User: What surface does this minibinder cover on its target, a UPF0033 domain-containing protein from Chloroflexota?

Target: MDRRQSDRTYQLIGCPDFLSHRKGIPMALKQLDVRGEICPYPMMKTVQALKKLSPADQGLEVITDHAPALETIPTQAARLGYQATIEETGSPEWRITLTRS

Starting binder: DKDEEKAIKLAERLFKPLEELKRKLYENRGNKEVMEKLAEEHKEKQRKHYEELNKLAKRGNRELALKLLRKLSEKIADLMDIIYDADDDDDD

Backbone model:
């Protein structure tokens, strides 16, 4: 049982949930679930979604279970002016948060 | 060894159609509907080859398969730039 109260990784890494991420609430970040998709489809769907965002959208949250997407999605999102943060949410599952630079 | 040869053949089956798609997209610049249809047909036709290459990337010969997937993804991103650069300004 690891109940070390000095483990404050959440505070040190800057979790995107401070961006008002709330389940069930329409939010500034659109969500894109590409779990079950394999290269190149997670990246392709992400680029398409980013290109369709309105100025009111702050960005896109992408859920993937495909490890190569951790390289291809941030690379292509940066070309479109988006910064990426990656959070591991399972094994294998990641949340890639794309926000305007 | 057999997985390496298979990965190379799969990549060749994907690169050649991508070069053909690039040519067709360039020939149809300004016609977003045609360009998007060409890209969608490519995705459907090639899905099985991408699936096989991704399976090889999960197995013990993953370094080569991942490298090939990376190169393919870059080419596809370039193709998507062709589609979206050509049409967003004049959609009348």
């Amino acid at each position: 049982m690891d109940r070390r109260q000095s483990d404050r990784t959440y505070q040190l890494i800057g979790c995107p949930d401070f961006l008002s991420h709330r389940k069930g609430i329409p939010m500034a970040l659109k969500q894109l679930d590409v779990r079950g998709e394999i290269c190149p489809y997670p990246m392709m769907k992400t680029v398409q979604a980013l290109k369709k965002l309105s100025p009111a959208d702050q960005g896109l949250e992408v859920i993937t279970d495909h490890a190569p997407a951790l390289e291809t999605i941030p690379t292509q999102a940066a070309r479109l002016g988006y910064q990426a943060t990656i959070e591991e949410t399972g094994s294998p599952e990641w949340r890639i948060t794309l926000t305007r630079s | 060894d057999k997985d390496e040869e298979k990965a190379i053949k799969l990549a060749e089956r994907l690169f050649k159609p991508l070069e053909e798609l690039k040519r067709k997209l360039y020939e149809n610049r300004g016609n977003k509907e045609v360009m998007e249809k060409l890209a969608e047909e490519h995705k459907e036709k090639q899905r099985k080859h991408y699936e096989e290459l991704n399976k090889l990337a999960k197995r013990g010969n993953r370094e080569l398969a991942l490298k090939l997937l990376r190169k393919l993804s870059e080419k596809i991103a370039d193709l998507m730039d062709i589609i979206y650069d050509a049409d967003d300004d004049d959609d009348d």

Model: It covers a loop running from target E37 to P40, the adjoining helix with Y41, M43 and M44, and a neighboring stretch from H66 to R79. The middle is largely nonpolar, with charges around the rim. The binder meets it with its second and third helices. All structures and binding outcomes here come from computation, not experiment.

User: Taking the starting binder as the reference, what does N54D do?

Model: Binder N54 rests against target I38, C39 and H66, hydrogen bonding to H66 and the C39 backbone. The mutation is predicted to diminish binding. No reliable pose emerges, possibly because aspartate cannot donate hydrogen bonds as the amide does.

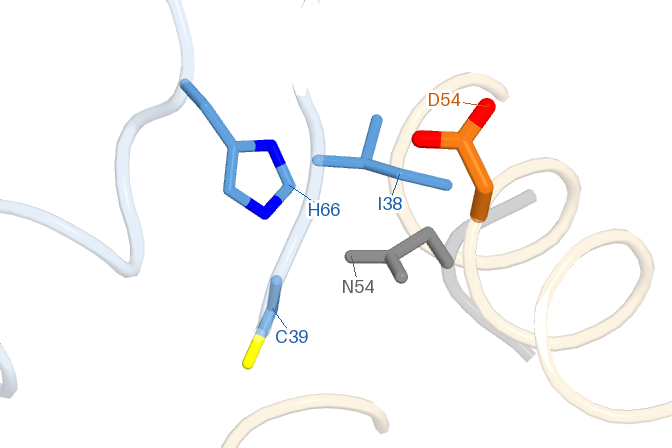
N54D overlaid on the reference pose near target I38, C39 and H66, with the old side chain gray, the new orange and target residues blue. These views use one predicted model apiece and draw its polar contacts as dashes; the description keeps to bonds found in a majority of the models.

User: What about Q46V, E51Q and N54K together?

Model: Besides the N54 contacts, binder Q46 grazes target Y41 and binder E51 lies against target I38. This mutant is predicted to diminish binding. Its placement is uncertain; lysine may be too long for the N54 site, but no mutation is isolated.

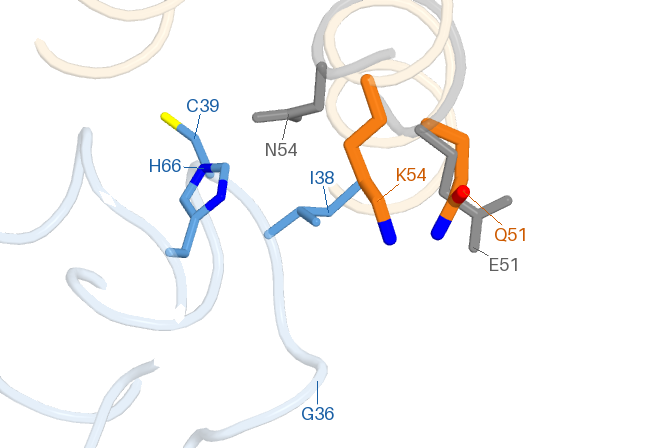
N54K and E51Q overlaid on the reference pose near target I38, C39 and H66.

User: And D78A with D81E?

Model: Both binder aspartates form salt bridges with target R79. Together the mutations are predicted to diminish binding. Without a dependable pose, I can only suggest that removing one charge and extending the other upsets that pairing.

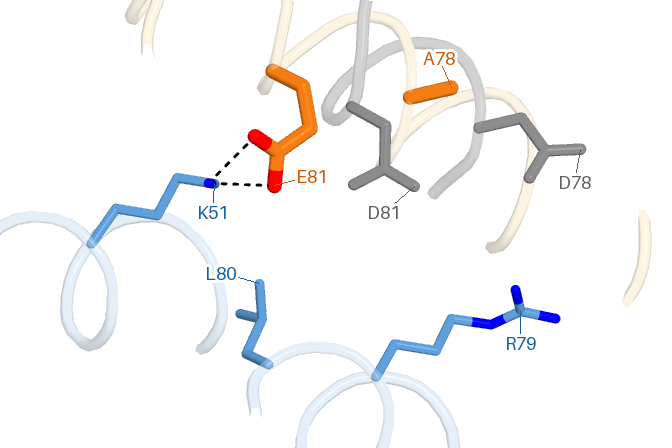
D81E and D78A beside target K51, R79 and L80.

User: How does S73E fare?

Model: Binder S73 sits against target T72. A glutamate here is predicted to diminish binding. The complex is poorly defined, perhaps because a long, charged side chain crowds a snug site.

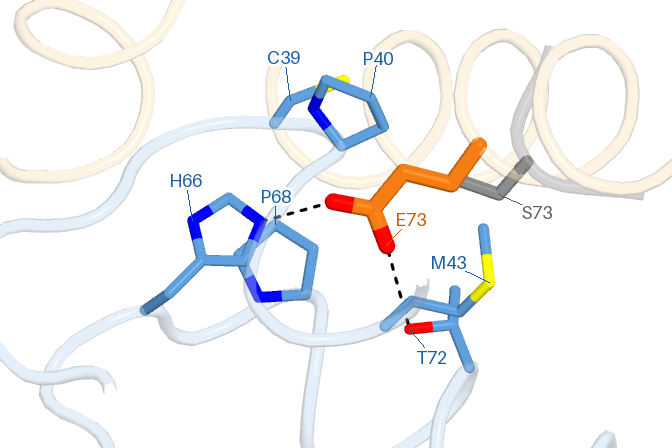
S73E among target C39, P40, M43, H66, P68 and T72.

User: What happens with L66F and Y84N?

Model: Binder L66 touches target P68, while binder Y84 lies along target Q48 and K51. The pair is predicted to diminish binding. No clear arrangement results, and either added bulk at 66 or the missing ring at 84 could be responsible.

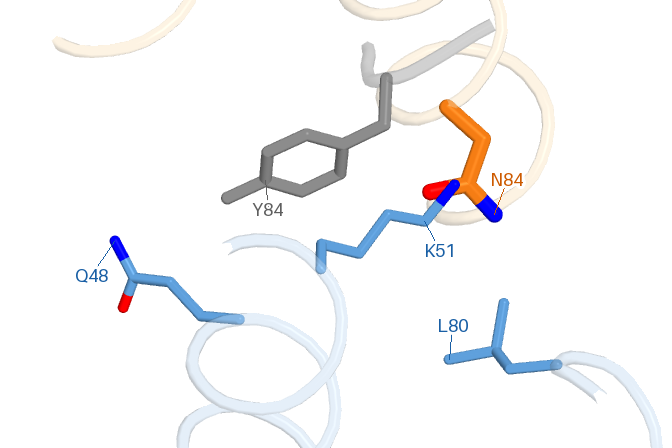
Y84N overlaid on the reference pose near target Q48, K51 and L80.

User: And Y84S alone?

Model: It removes the ring that covers target Q48 and K51, and is predicted to diminish binding. The pose is unresolved, but serine plausibly offers too little surface to those long side chains.

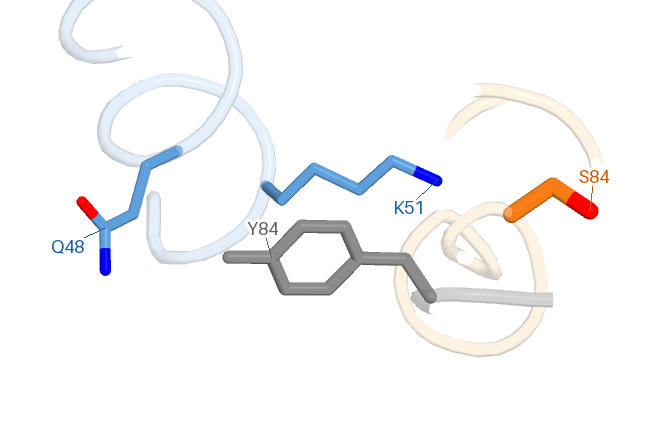
Y84S overlaid on the reference pose near target Q48 and K51.

User: What does D81F do?

Model: Binder D81 pairs with target R79. Phenylalanine in its place is predicted to diminish binding. There is no trustworthy pose, though a neutral ring cannot make that salt bridge.

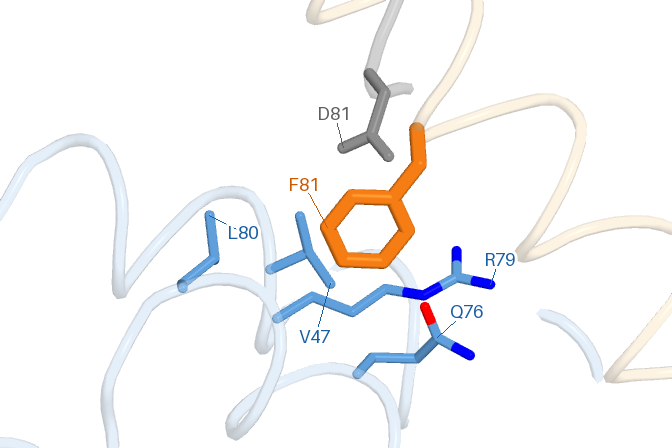
D81F near target V47, Q76, R79 and L80.

User: Suppose R70V, D81S and Y84H come together?

Model: Binder R70 bridges to target E71, D81 to target R79, and Y84 covers target Q48 and K51. The combination is predicted to diminish binding. Its position is unsettled, and giving up charge pairs on both flanks is a plausible cause.

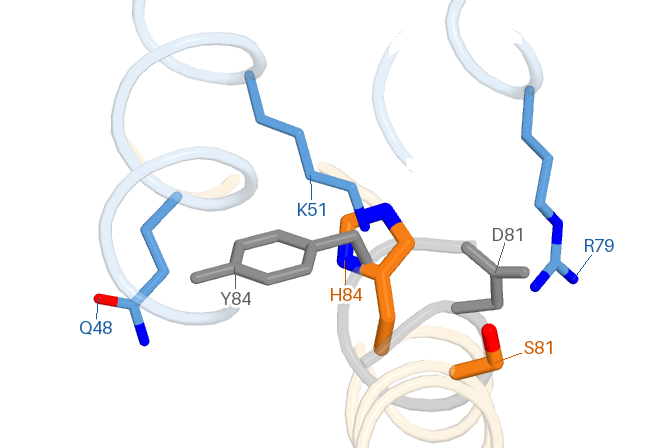
Y84H and D81S beside target Q48, K51 and R79.

User: How about K43R, L66Q and L69P?

Model: Binder K43 packs against target Y41 and M44, with a backbone hydrogen bond to Y41. Binder L66 and L69 touch target P68 and C39, respectively. These mutations are predicted to diminish binding. No convincing pose appears; proline may disrupt the third helix, though the other two could contribute.

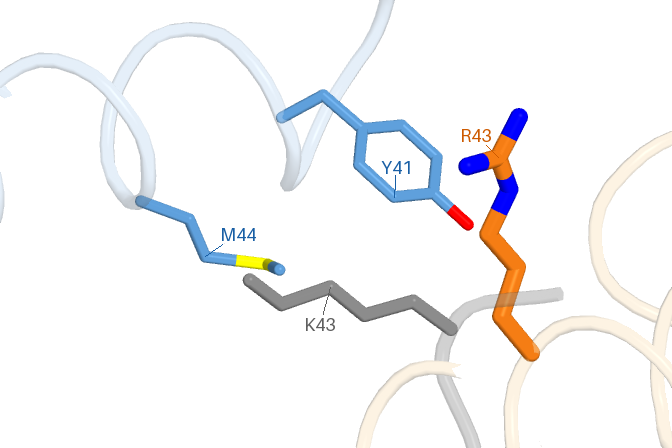
K43R overlaid on the reference pose near target Y41 and M44.

User: And Q46S, R47N and I76T?

Model: Binder Q46 skims target Y41, R47 pairs with target E37, and I76 nestles among target P40, M43 and M44. This set is predicted to diminish binding. The binder's placement is doubtful, and a hydroxyl in that nonpolar patch is one possible reason.

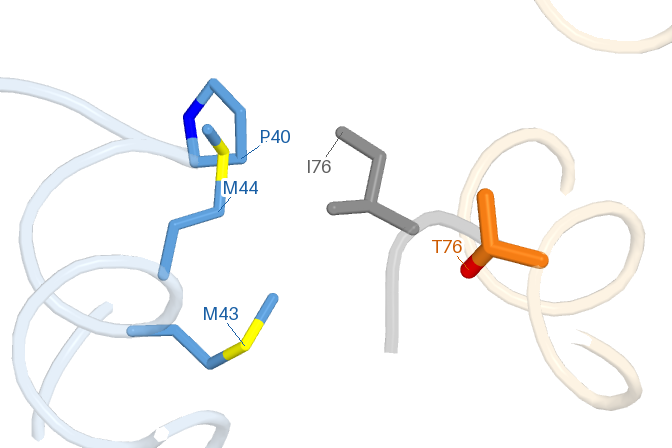
I76T overlaid on the reference pose near target P40, M43 and M44.

User: What about K43L with I76V?

Model: Binder K43 contacts target Y41 and M44, and binder I76 contacts target P40, M43 and M44. The pair is predicted to boost binding greatly and becomes the reference. Both new residues keep the same partners, while binder R47 loses its bridge to target E37, so the contacts alone don't explain the gain. Leucine may suit the greasy surface better than lysine, or valine may fit more easily; their effects aren't separated.

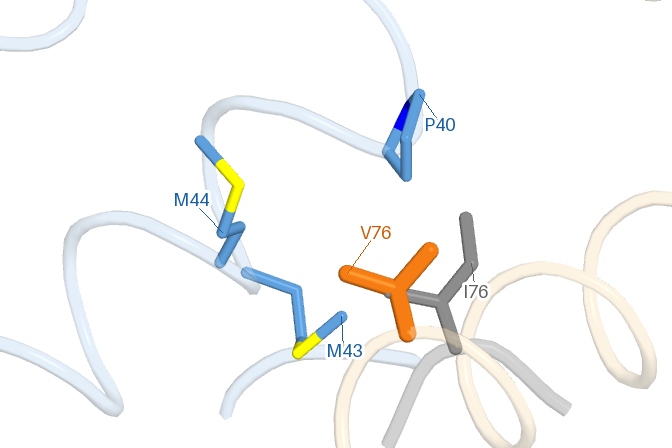
I76V against target P40, M43 and M44.

User: From there, what do L43V, E44I and L72V do?

Model: Binder L43 holds target Y41 and M44, binder E44 brushes target Y41, and binder L72 touches target P40. They are predicted to diminish binding sharply. Binder V43 keeps only target M44, while I44 and V72 have no lasting target contacts. The valines may be too short to reach Y41 and P40.

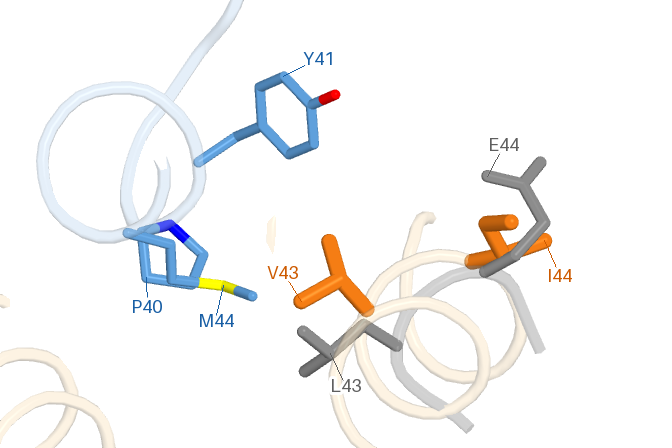
L43V and E44I near target P40, Y41 and M44.

User: And R70I?

Model: Binder R70 forms a salt bridge with target E71. Replacing it is predicted to diminish binding. Isoleucine still touches E71 but cannot balance its charge, which probably accounts for the loss.

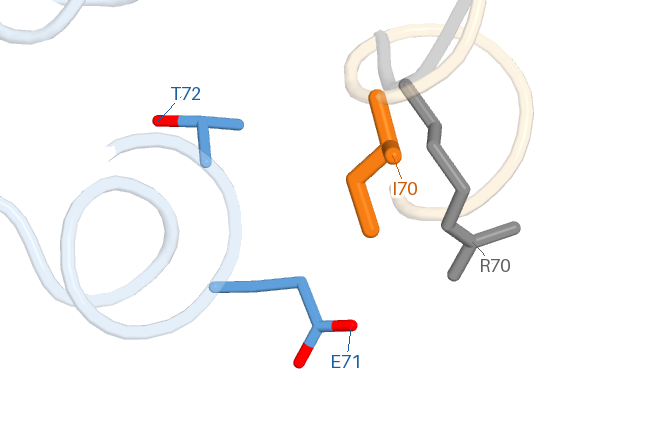
R70I beside target E71 and T72.

User: What does L66M do?

Model: In the current reference, binder L66 has no persistent target contact. Methionine is predicted to boost binding, and this mutant takes over as the reference. Binder M66 reaches target P68, probably because its longer, flexible chain can settle against the proline ring.

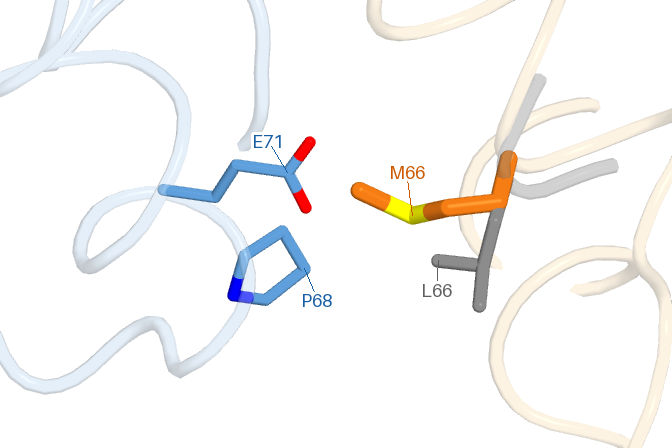
L66M near target P68 and E71.

User: How do E51R, L69I and E74N fare?

Model: Binder E51 lies against target I38, while binder L69 and E74 only graze target C39 and Q76, respectively. The trio is predicted to boost binding and is carried forward. Binder R51 keeps I38, I69 packs against C39 and P68, and N74 hydrogen bonds to Q76. Binder R47 and S73 also gain hydrogen bonds to target Y41 and Q76, respectively. Closer packing and added polar pairing may both help, with no single mutation isolated.

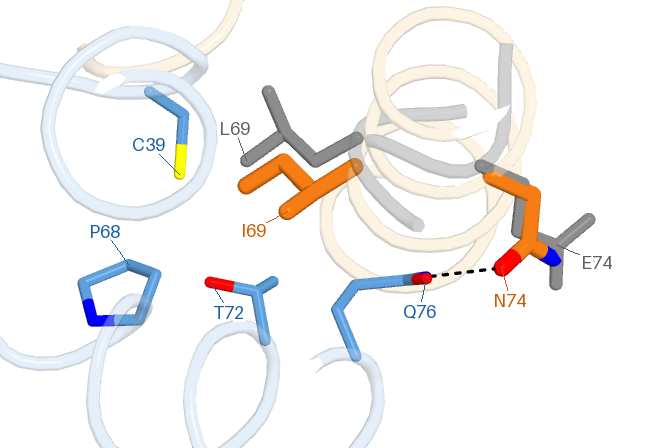
L69I and E74N near target C39, P68, T72 and Q76.

User: What about R70I with D81F on this reference?

Model: Binder R70 bridges to target E71, and binder D81 now bridges to both target K51 and R79. The double mutation is predicted to diminish binding. Binder I70 touches target P68, E71 and T72, and F81 touches target R79 and L80. That packing apparently cannot replace the charge pairs, and binder L43 and R47 also lose their hydrogen bonds to target Y41.

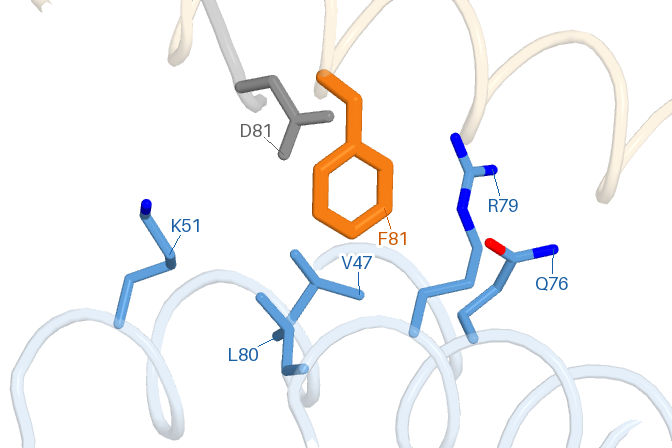
D81F among target V47, K51, Q76, R79 and L80.

User: And K2R, R13E and R70I?

Model: Binder K2 and R13, in the first helix, make no regular target contact, whereas R70 pairs with target E71. This mutant is predicted to diminish binding substantially. Binder R2 and E13 also lack steady contacts, and I70 touches target E71 and T72. The salt bridge and the hydrogen bonds to target Y41 vanish, likely driving the decline.

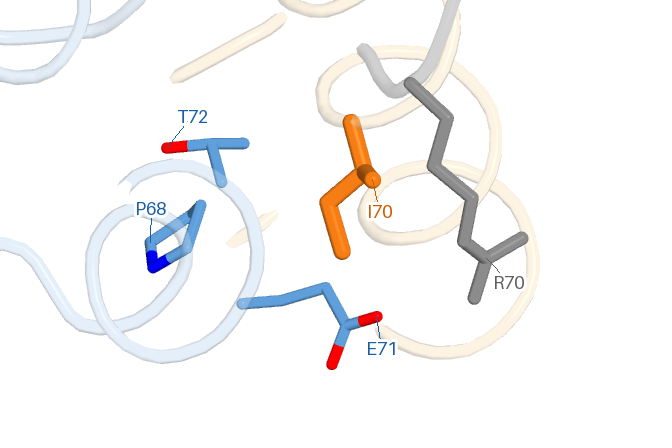
R70I near target P68, E71 and T72.

User: What does R70I do by itself here?

Model: It removes the arginine paired with target E71, and is predicted to diminish binding sharply. Isoleucine again touches target E71 and T72, and the hydrogen bonds to target Y41 disappear. A large loss therefore needs no first-helix mutations, and the salt bridge may help seat the whole binder.

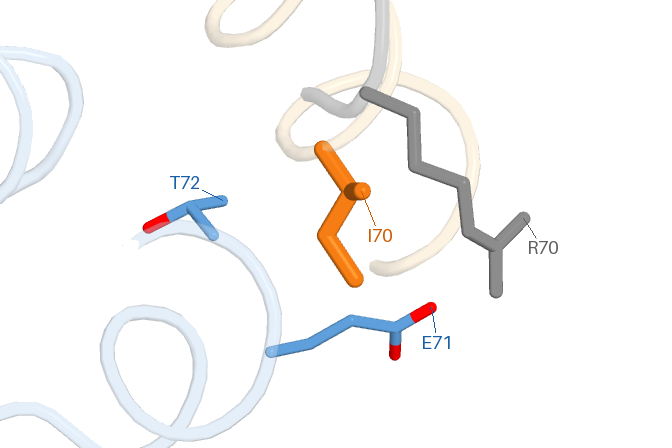
R70I beside target E71 and T72.

User: And D81F by itself?

Model: Binder D81 engages target K51 and R79. Phenylalanine is predicted to diminish binding by a wide margin. It packs against target R79 and L80, and although binder D78 picks up a bridge to R79, this basic patch seems to need the acid at 81. The contacts don't explain why R70I and D81F each fare worse alone than together.

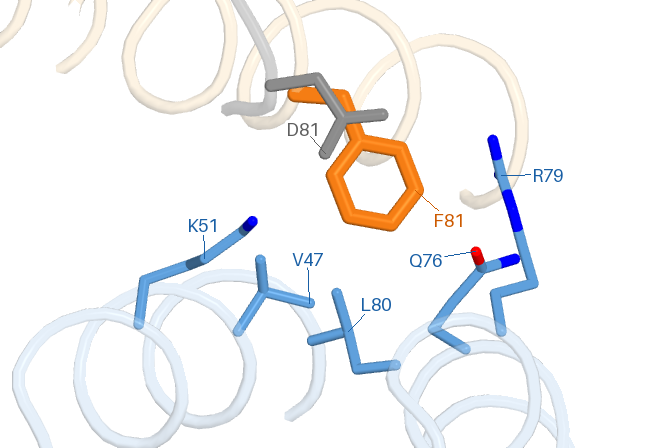
D81F near target V47, K51, Q76, R79 and L80.

User: Which design comes out best overall?

Model: The one carrying K43L, E51R, L66M, L69I, E74N and I76V. Together they are predicted to boost binding greatly over the start, with a confidently modelled interface.

Final binder: DKDEEKAIKLAERLFKPLEELKRKLYENRGNKEVMEKLAEEHLEKQRKHYRELNKLAKRGNRELAMKLIRKLSNKVADLMDIIYDADDDDDD

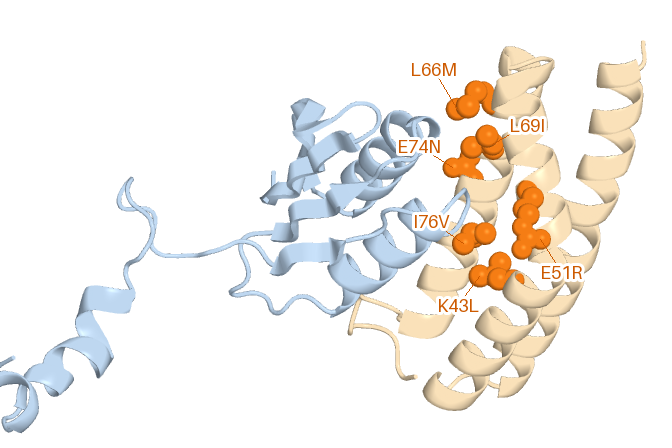
The final complex, with the target pale blue, the binder pale orange and side chains that differ from the start as orange spheres.

User: So what does this target want from a binder?

Model: The predictions favor a nonpolar center: binder L43 against target Y41 and M44, with L72 and V76 over target P40, and V76 and M80 on the target's methionine patch. Binder M66 and I69 cover target P68. Several of these come from combined mutations, so their individual worth is uncertain.

Around the center, they favor a positive charge at binder 70 for target E71, an acid at binder 81 for target K51 and R79, and tyrosine at binder 84 along target Q48 and K51. Small, neutral polar residues suit binder 54 beside target I38, and binder 73 and 74 beside target Q76.

They disfavor acids at binder 54 or 73, a small side chain at 84 and, more tentatively, shortening the leucines at 43 and 72. Most consistently, they disfavor trading the charges at binder 70 and 81 for hydrophobic packing.